Student: The target is demethylrebeccamycin-D-glucose O-methyltransferase from Veillonella.

Target sequence: MDITKRIESYWDKRSDAFNELRLQELKSPNAKAWHALLAQHIPLERPIRILDVGTGTGFFTFLLCHHGHTVTGIDMSQQMVNHARQNAATFHSTATFEKMDATKLSYENGTFDAVLSRNLTWTLPDPKAAYTEWLRVLKPKGVILNFDSDYGKTTFARNEGHVHANVDSQILDECTAIKNSLTISQETRPAWDLKTCKQLGAHEVSLVPDVRPYVQQDMSLQYEEIPIFMMRVVK

Starting minibinder: PHLLVHYSTNTDILVIDYGRFRVRYLIDDVDSPASKEVLRLLEQILAAYAAGDERRVERLMRKLERRAEEHDRQF

Here is the predicted structure of the unmutated complex.
């Protein structure tokens, strides 16, 4: 099974648990904190057109649609998209979702005011191609905000569980195997991202190396103990 | 203190903010040994910051500050 199919299959299997967690996060004070952080870095004071890449079950997409923006979420996992569409129906949201490769977008040049991504690029076989495509679909002066962590340098902990230990163990082992096979896991992030976006000809590139202090408001919904960086890229 | 990094291709100026430090460096030739050393220092600063090693971040920021001052004197 090629690496792209393994990645898709892994996230399909994780989609139920992921959906439950992201719905909790969307209802939490973390969601308001995420919106405040986004508003500092993209022009959310007026309705804009946004692409949410690697939307999963729709966290950023629903957050921003709630605030009056036109948002399209994309994910390579059909099961994630299915969850996101079901959530949209439940919320009576105008958000739209499509199955799509983050490195090969079907949109025209200059379509979006902003491109957002969270917890995606560490999973990609070609994250440089993703940045390239995201810059292409941005309008002039449009902004990418990419939130991610250098998961290539972490070892995911296994916790002794009762009834779910072997299922969780096998899933965690597959995630680790996929992660370790990707070339991005060998790069030092976010330094690699800064260099890459500069090489791609972005007008401005800026970096907040860790956004957790701004967005971790609910201690019952802890993020991994690793910095979540924000790459901000202006076309 | 928060670490912020900004680079503008319009000016070719790299700005790194950390606590009392605000270092500006003109990357006039990205392939030069001087520019490569500054970018290597930035990589080390980011790694130290991620590890929570504030003393090391400060040491590296002082080194970066000296490099920027030396660079400015050559112009």
């Amino acid at each position: 099974m090629d690496i792209t199919k393994r990645i898709e299959s892994y996230w399909d299997k994780r989609s139920d648990a992921f959906n439950e967690l992201r719905l909790q996060e969307l209802k939490s004070p973390n969601a308001k904190a995420w919106h405040a952080l986004l508003a500092q870095h993209i022009p959310l004071e007026r309705p804009i057109r946004i692409l949410d890449v690697g939307t999963g079950t729709g966290f950023f997409t629903f957050l921003l649609c709630h605030h009056g923006h036109t948002v399209t979420g994309i994910d390579m996992s059909q099961q994630m998209v299915n969850h996101a569409r079901q959530n949209a129906a439940t919320f009576h949201s105008t958000a739209t979702f499509e199955k799509m490769d983050a490195t090969k977008l079907s949109y025209e040049n200059g379509t979006f005011d902003a491109v957002l991504s969270r917890n995606l690029t560490w999973t990609l076989p070609d994250p440089k191609a993703a940045y390239t495509e995201w810059l292409r679909v941005l309008k002039p002066k449009g902004v990418i905000l990419n939130f991610d962590s250098d998961y290539g340098k972490t070892t995911f902990a296994r916790n002794e569980g009762h009834v779910h230990a072997n299922v969780d163990s096998q899933i965690l082992d597959e995630c680790t195997a996929i992660k370790n096979s990707l070339t991005i896991s060998q790069e030092t992030r976010p330094a690699w991202d800064l260099k890459t976006c500069k090489q791609l000809g972005a007008h401005e590139v800026s970096l907040v190396p860790d956004v957790r202090p701004y967005v971790q408001q609910d201690m019952s919904l802890q993020y991994e103990e690793i910095p979540i960086f924000m790459m901000r890229v202006v076309k | 203190p928060h670490l912020l990094v900004h680079y503008s291709t319009n000016t070719d100026i790299l700005v790194i903010d950390y606590g009392r430090f605000r270092v500006r460096y003109l990357i006039d030739d990205v392939d030069s040994p001087a520019s490569k050393e500054v970018l290597r220092l930035l990589e080390q600063i980011l790694a130290a910051y991620a590890a929570g090693d504030e003393r090391r971040v400060e040491r590296l920021m002082r080194k970066l500050e000296r490099r920027a001052e030396e660079h400015d004197r050559q112009f």

Tutor: All the structures and binding changes here are computed predictions, not measurements.

Student: What does the binder mutation Tyr7→His, in the first strand, do?

Tutor: It ranks worse than the start. Tyr7 rests against the target's Lys198 and shares a backbone hydrogen bond with its Val205. The histidine variant cannot be placed reliably, so we can only suspect that a smaller, more polar ring covers the lysine's hydrocarbon stem less well.

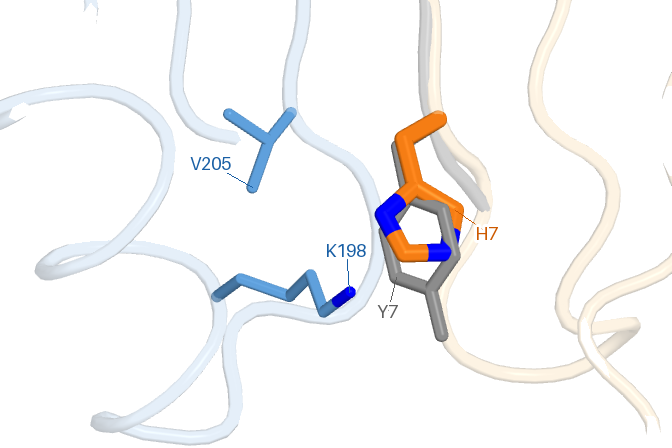
Tyr7→His near Lys198 and Val205, with the old side chain gray, the new one orange and target residues blue. These views use one predicted model apiece and draw its polar contacts as dashes; only those that persist from model to model count as bonds in the text.

Student: And His2→Met, in the binder's opening loop?

Tutor: Predicted affinity hardly changes, so the start remains the current lead. Histidine touches the target's Pro213 and Tyr214, while methionine reaches only Tyr214, suggesting that the proline contact is worth little.

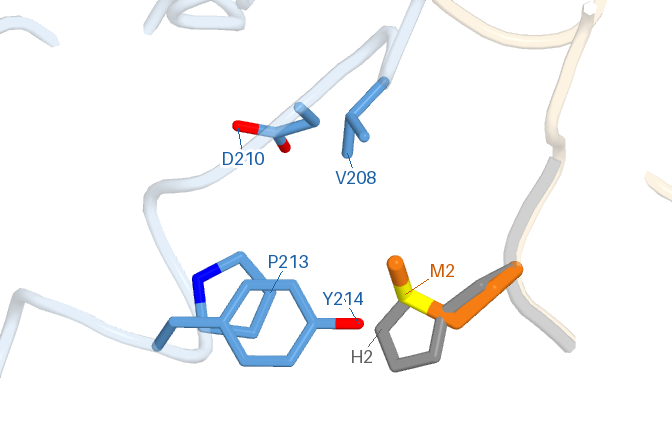
His2→Met beside the target's Pro213 and Tyr214.

Student: What about Glu43→Ile in the binder's first helix?

Tutor: That is predicted to weaken binding. Glutamate lies against the target's Ala191. Isoleucine removes the charge and branches close to the backbone, but its modelled position is too uncertain to show whether either matters.

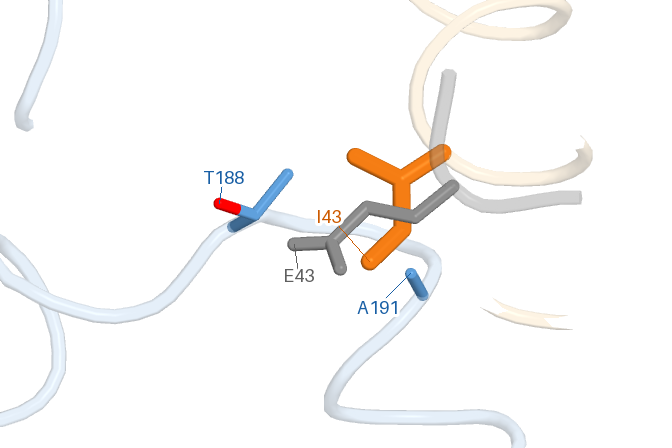
Glu43→Ile with the target's Thr188 and Ala191.

Student: How does the binder loop mutation Ser32→Asp fare?

Tutor: It ranks level with the current lead. Neither residue keeps a lasting contact with the target, so the added charge seems to have no partner there.

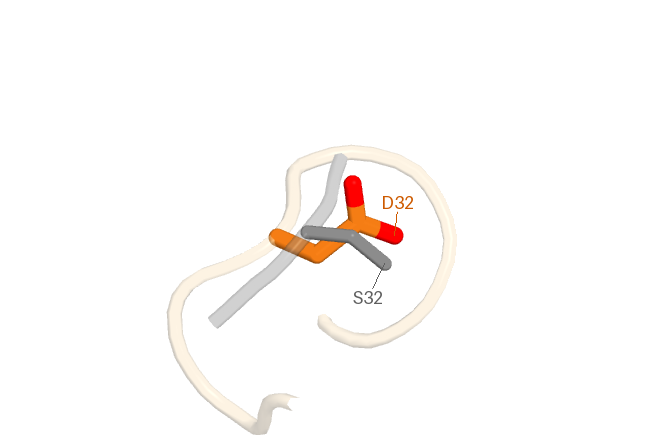
Ser32→Asp, with no target residue near enough to draw.

Student: What happens with Leu4→Phe in the binder's first strand?

Tutor: The ranking stays about the same. Leucine meets the target's Val208, and the larger ring also reaches its Ser206. Elsewhere, binder Ala50 loses contact with target Pro227, so gain and loss may cancel.

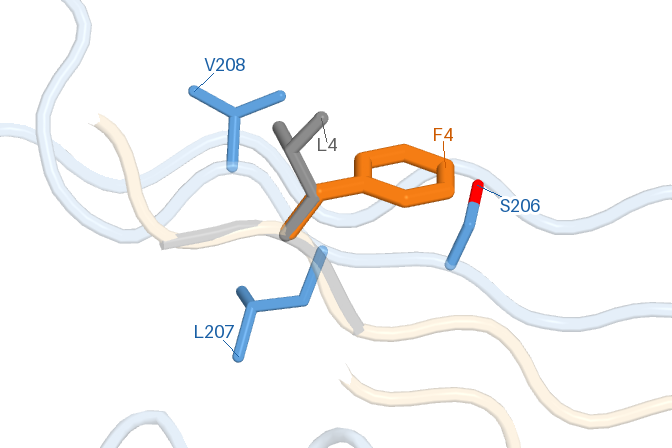
Leu4→Phe along the target's Ser206, Leu207 and Val208.

Student: Back in the binder's opening loop, what does His2→Leu do?

Tutor: It leaves predicted binding essentially unchanged. Like methionine, leucine keeps the target's Tyr214 and gives up its Pro213. This position appears indifferent between a polar ring and a greasy chain.

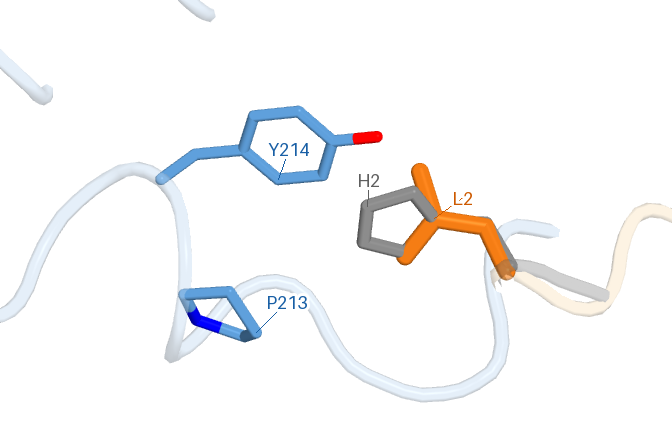
His2→Leu next to the target's Pro213 and Tyr214.

Student: And the trial of Ala50→Trp, in the binder's first helix?

Tutor: Predicted affinity increases, and this becomes the current lead. Alanine reaches only the target's Pro227. Tryptophan spreads across its Pro190, Pro209 and Pro227 and hydrogen-bonds to the Pro209 backbone. Proline rings sit well against aromatic faces, which plausibly helps.

Other contacts change too. Binder Asp12 gains a salt bridge to target Lys198, and binder Val30 meets target Lys195 and Gln199, while the binder's His2 and Leu4 lose their contacts.

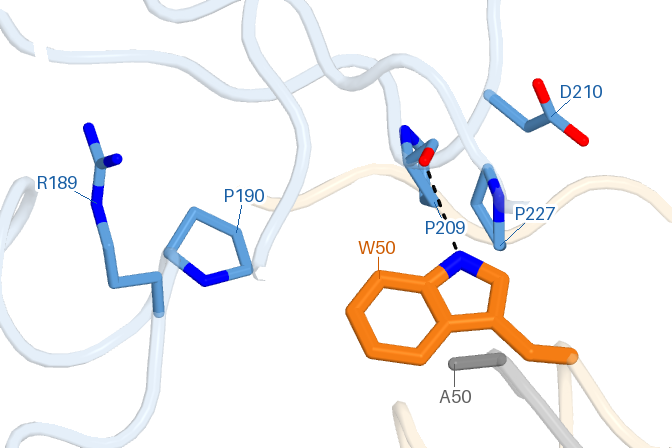
Ala50→Trp among the target's Pro190, Pro209 and Pro227.

Student: With Trp50 in place, what does Thr9→Gly do, just past the binder's first strand?

Tutor: It ranks far better and is carried forward. Threonine leans on the target's Lys198 and His203 and hydrogen-bonds to the His203 backbone. Glycine keeps only the bond between backbones, yet binder Tyr7 now packs against target Val205, and the backbones of binder Ile27 and Asp28 hydrogen-bond to Lys198. Removing a branched side chain, and allowing more backbone angles, may let these neighbours settle closer.

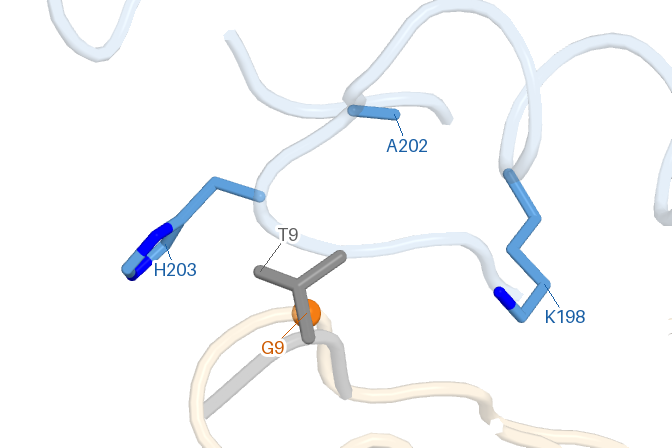
Thr9→Gly near the target's Lys198, Ala202 and His203.

Student: How does Glu43→Val compare with that binder?

Tutor: It is predicted to destabilize the complex. Glutamate here touches the target's Thr188 and Ala191, whereas valine reaches only Thr188. Binder Trp50 also stops packing against target Pro209, although binder Asp31 gains a salt bridge to target Lys195. Together with isoleucine, this suggests that a greasy, beta-branched residue suits this helical position less than a flexible polar one.

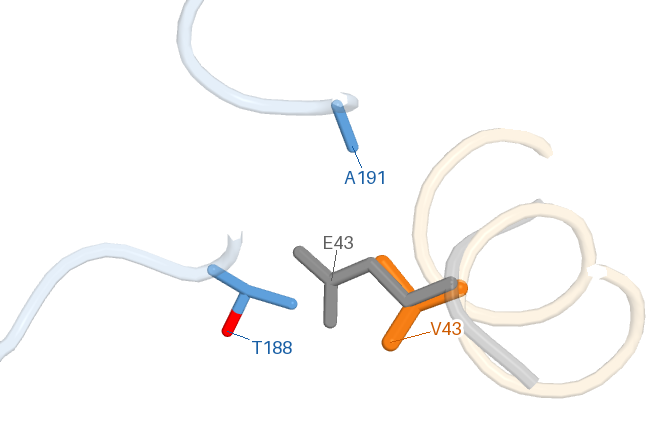
Glu43→Val beside the target's Thr188 and Ala191.

Student: What about Tyr7→Asp in the binder?

Tutor: Predicted affinity decreases sharply. Aspartate keeps the backbone pairing with target Val205, touches the adjacent Glu204 and replaces ring packing on target Lys198 with a salt bridge. However, binder Asp12 loses its own bridge to that lysine, and binder Gly9 loses its bond to target His203. The new charge pair may merely displace an existing one while sacrificing the ring.

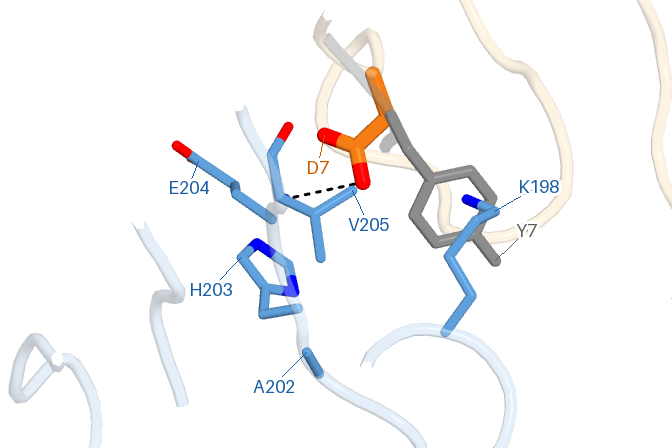
Tyr7→Asp with the target's Lys198, Glu204 and Val205.

Student: And Tyr7→Phe at the same spot?

Tutor: That ranks worse, so tyrosine stays. Phenylalanine retains the target's Lys198 and the backbone bond to its Val205, but packs against its Leu194 in place of Val205. Hydrogen bonds from binder Gly9 and Ile27 disappear, while binder Thr11 gains one to Lys198. In this design, the hydroxyl may help position the ring and nearby loops.

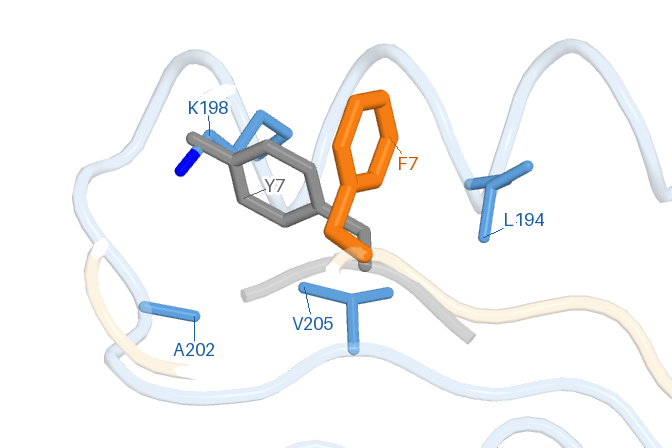
Tyr7→Phe near the target's Leu194, Lys198 and Val205.

Student: What comes of Ile27→Phe, in a binder loop?

Tutor: It is predicted to strengthen binding and joins Gly9 and Trp50 in the current lead. Isoleucine engages the target's Lys198 through a backbone hydrogen bond, whereas phenylalanine packs against it. A flat ring probably makes a good cover for the long nonpolar part of that lysine.

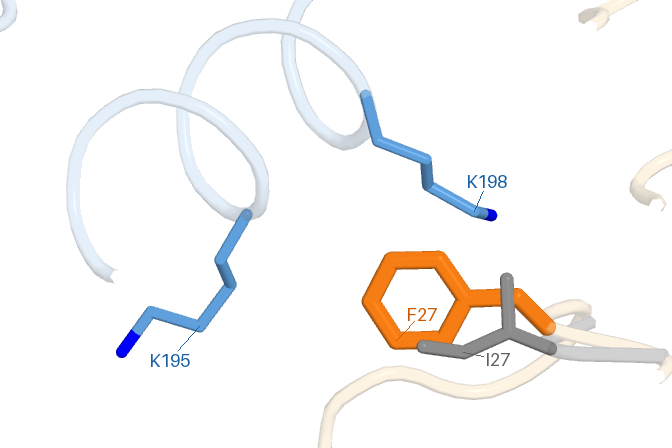
Ile27→Phe beside the target's Lys195 and Lys198.

Student: What does Tyr7→Phe do now that the binder carries Phe27?

Tutor: This time the ranking barely moves, and tyrosine is retained. Both rings lie against the target's Lys198 and Val205, with the backbone pairing intact. Phe27 may steady the area enough to make the hydroxyl dispensable, so a mutation's cost can depend on its neighbours.

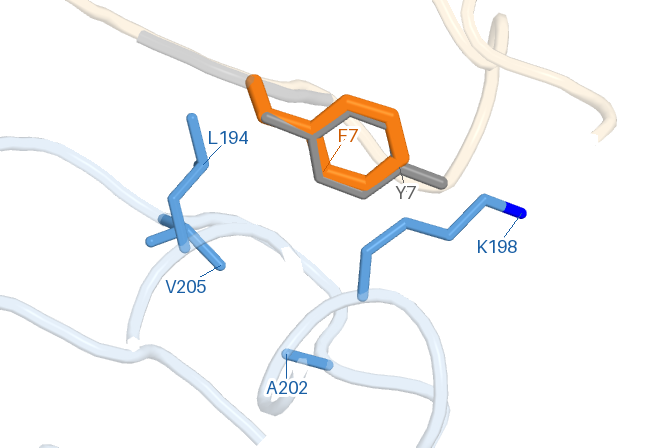
Tyr7→Phe with the target's Leu194, Lys198, Ala202 and Val205.

Student: How about the binder's Trp50→Tyr?

Tutor: Predicted affinity is about the same, and tryptophan stays. Both hydrogen-bond to the backbone of target Pro209 and touch its Pro227, but tyrosine packs against Pro209 where tryptophan covers Pro190. Either aromatic hydrogen-bond donor seems to serve these target prolines.

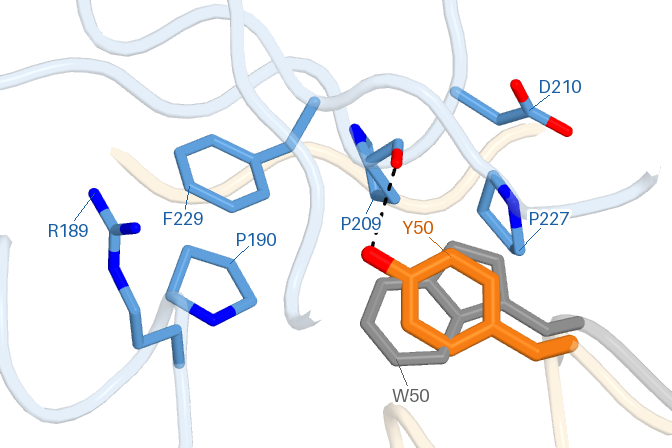
Trp50→Tyr among the target's Pro190, Pro209 and Pro227.

Student: And Asn10→Lys, next to the binder's Gly9?

Tutor: It makes no appreciable difference to the ranking and is not kept. Asparagine hydrogen-bonds to the target's His203, which lysine only grazes. That bond apparently adds little, perhaps because water can substitute for it.

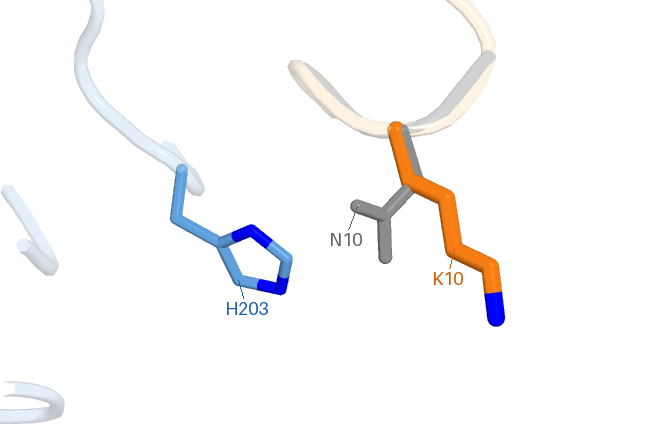
Asn10→Lys next to the target's His203.

Student: What does Leu46→Ser do in the binder's first helix?

Tutor: It is predicted to destabilize the complex greatly. Leucine nestles against the target's Pro190, Leu207 and Pro209. Serine keeps only Pro209 and adds a hydrogen bond to the target's Asp210 backbone. The binder shifts, and although some new contacts form, its Gly9 loses target His203 and its Phe27 loses target Lys198. Leucine probably acts as a hydrophobic anchor that a small polar residue cannot replace.

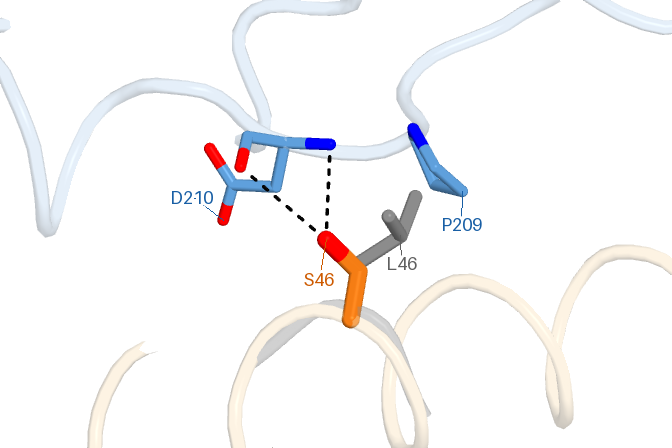
Leu46→Ser near the target's Pro209 and Asp210, with the old binder laid onto the new pose.

Student: And the binder mutation Phe27→Tyr?

Tutor: It ranks about equal, leaving the current lead in place. Tyrosine keeps the packing against the target's Lys198 and also reaches its Leu194. The shared ring seems to be what counts.

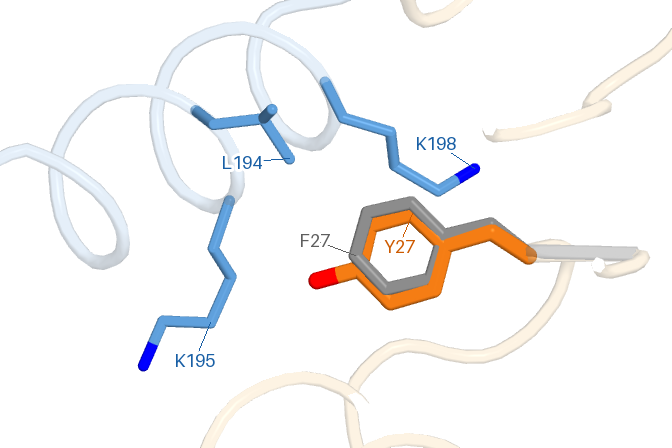
Phe27→Tyr beside the target's Leu194, Lys195 and Lys198.

Student: Which design ranks best overall?

Tutor: The one combining Ala50→Trp, Thr9→Gly and Ile27→Phe. It ranks far better than the start, and its interface is predicted with confidence.

Final sequence: PHLLVHYSGNTDILVIDYGRFRVRYLFDDVDSPASKEVLRLLEQILAAYWAGDERRVERLMRKLERRAEEHDRQF

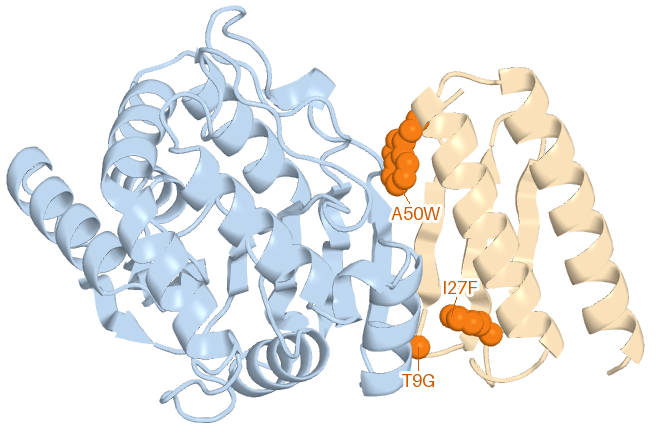
The whole final complex, with the target pale blue, the binder pale orange and side chains that differ from the start as orange spheres.

Student: So what does this target want from a binder?

Tutor: The predictions favor backbone pairing along the target's strand, with binder Val5, Tyr7 and Gly9 bonded to target Leu207, Val205 and His203. Glycine is strongly preferred over threonine at position 9. Around the target's Lys198, they favor six-membered aromatic rings at binder positions 7 and 27, with tyrosine the safer choice at 7 and Asp12 supplying the opposite charge. Against the target's proline patch, they favor hydrophobic leucine at binder position 46 and tryptophan or tyrosine at 50.

Binder positions 2, 4, 10 and 32 tolerate the mutations tried. The predictions argue against histidine at 7 and valine or isoleucine in place of Glu43, and most strongly against trading the packing at 7 or 46 for a small polar side chain, even one that makes a new salt bridge or hydrogen bond.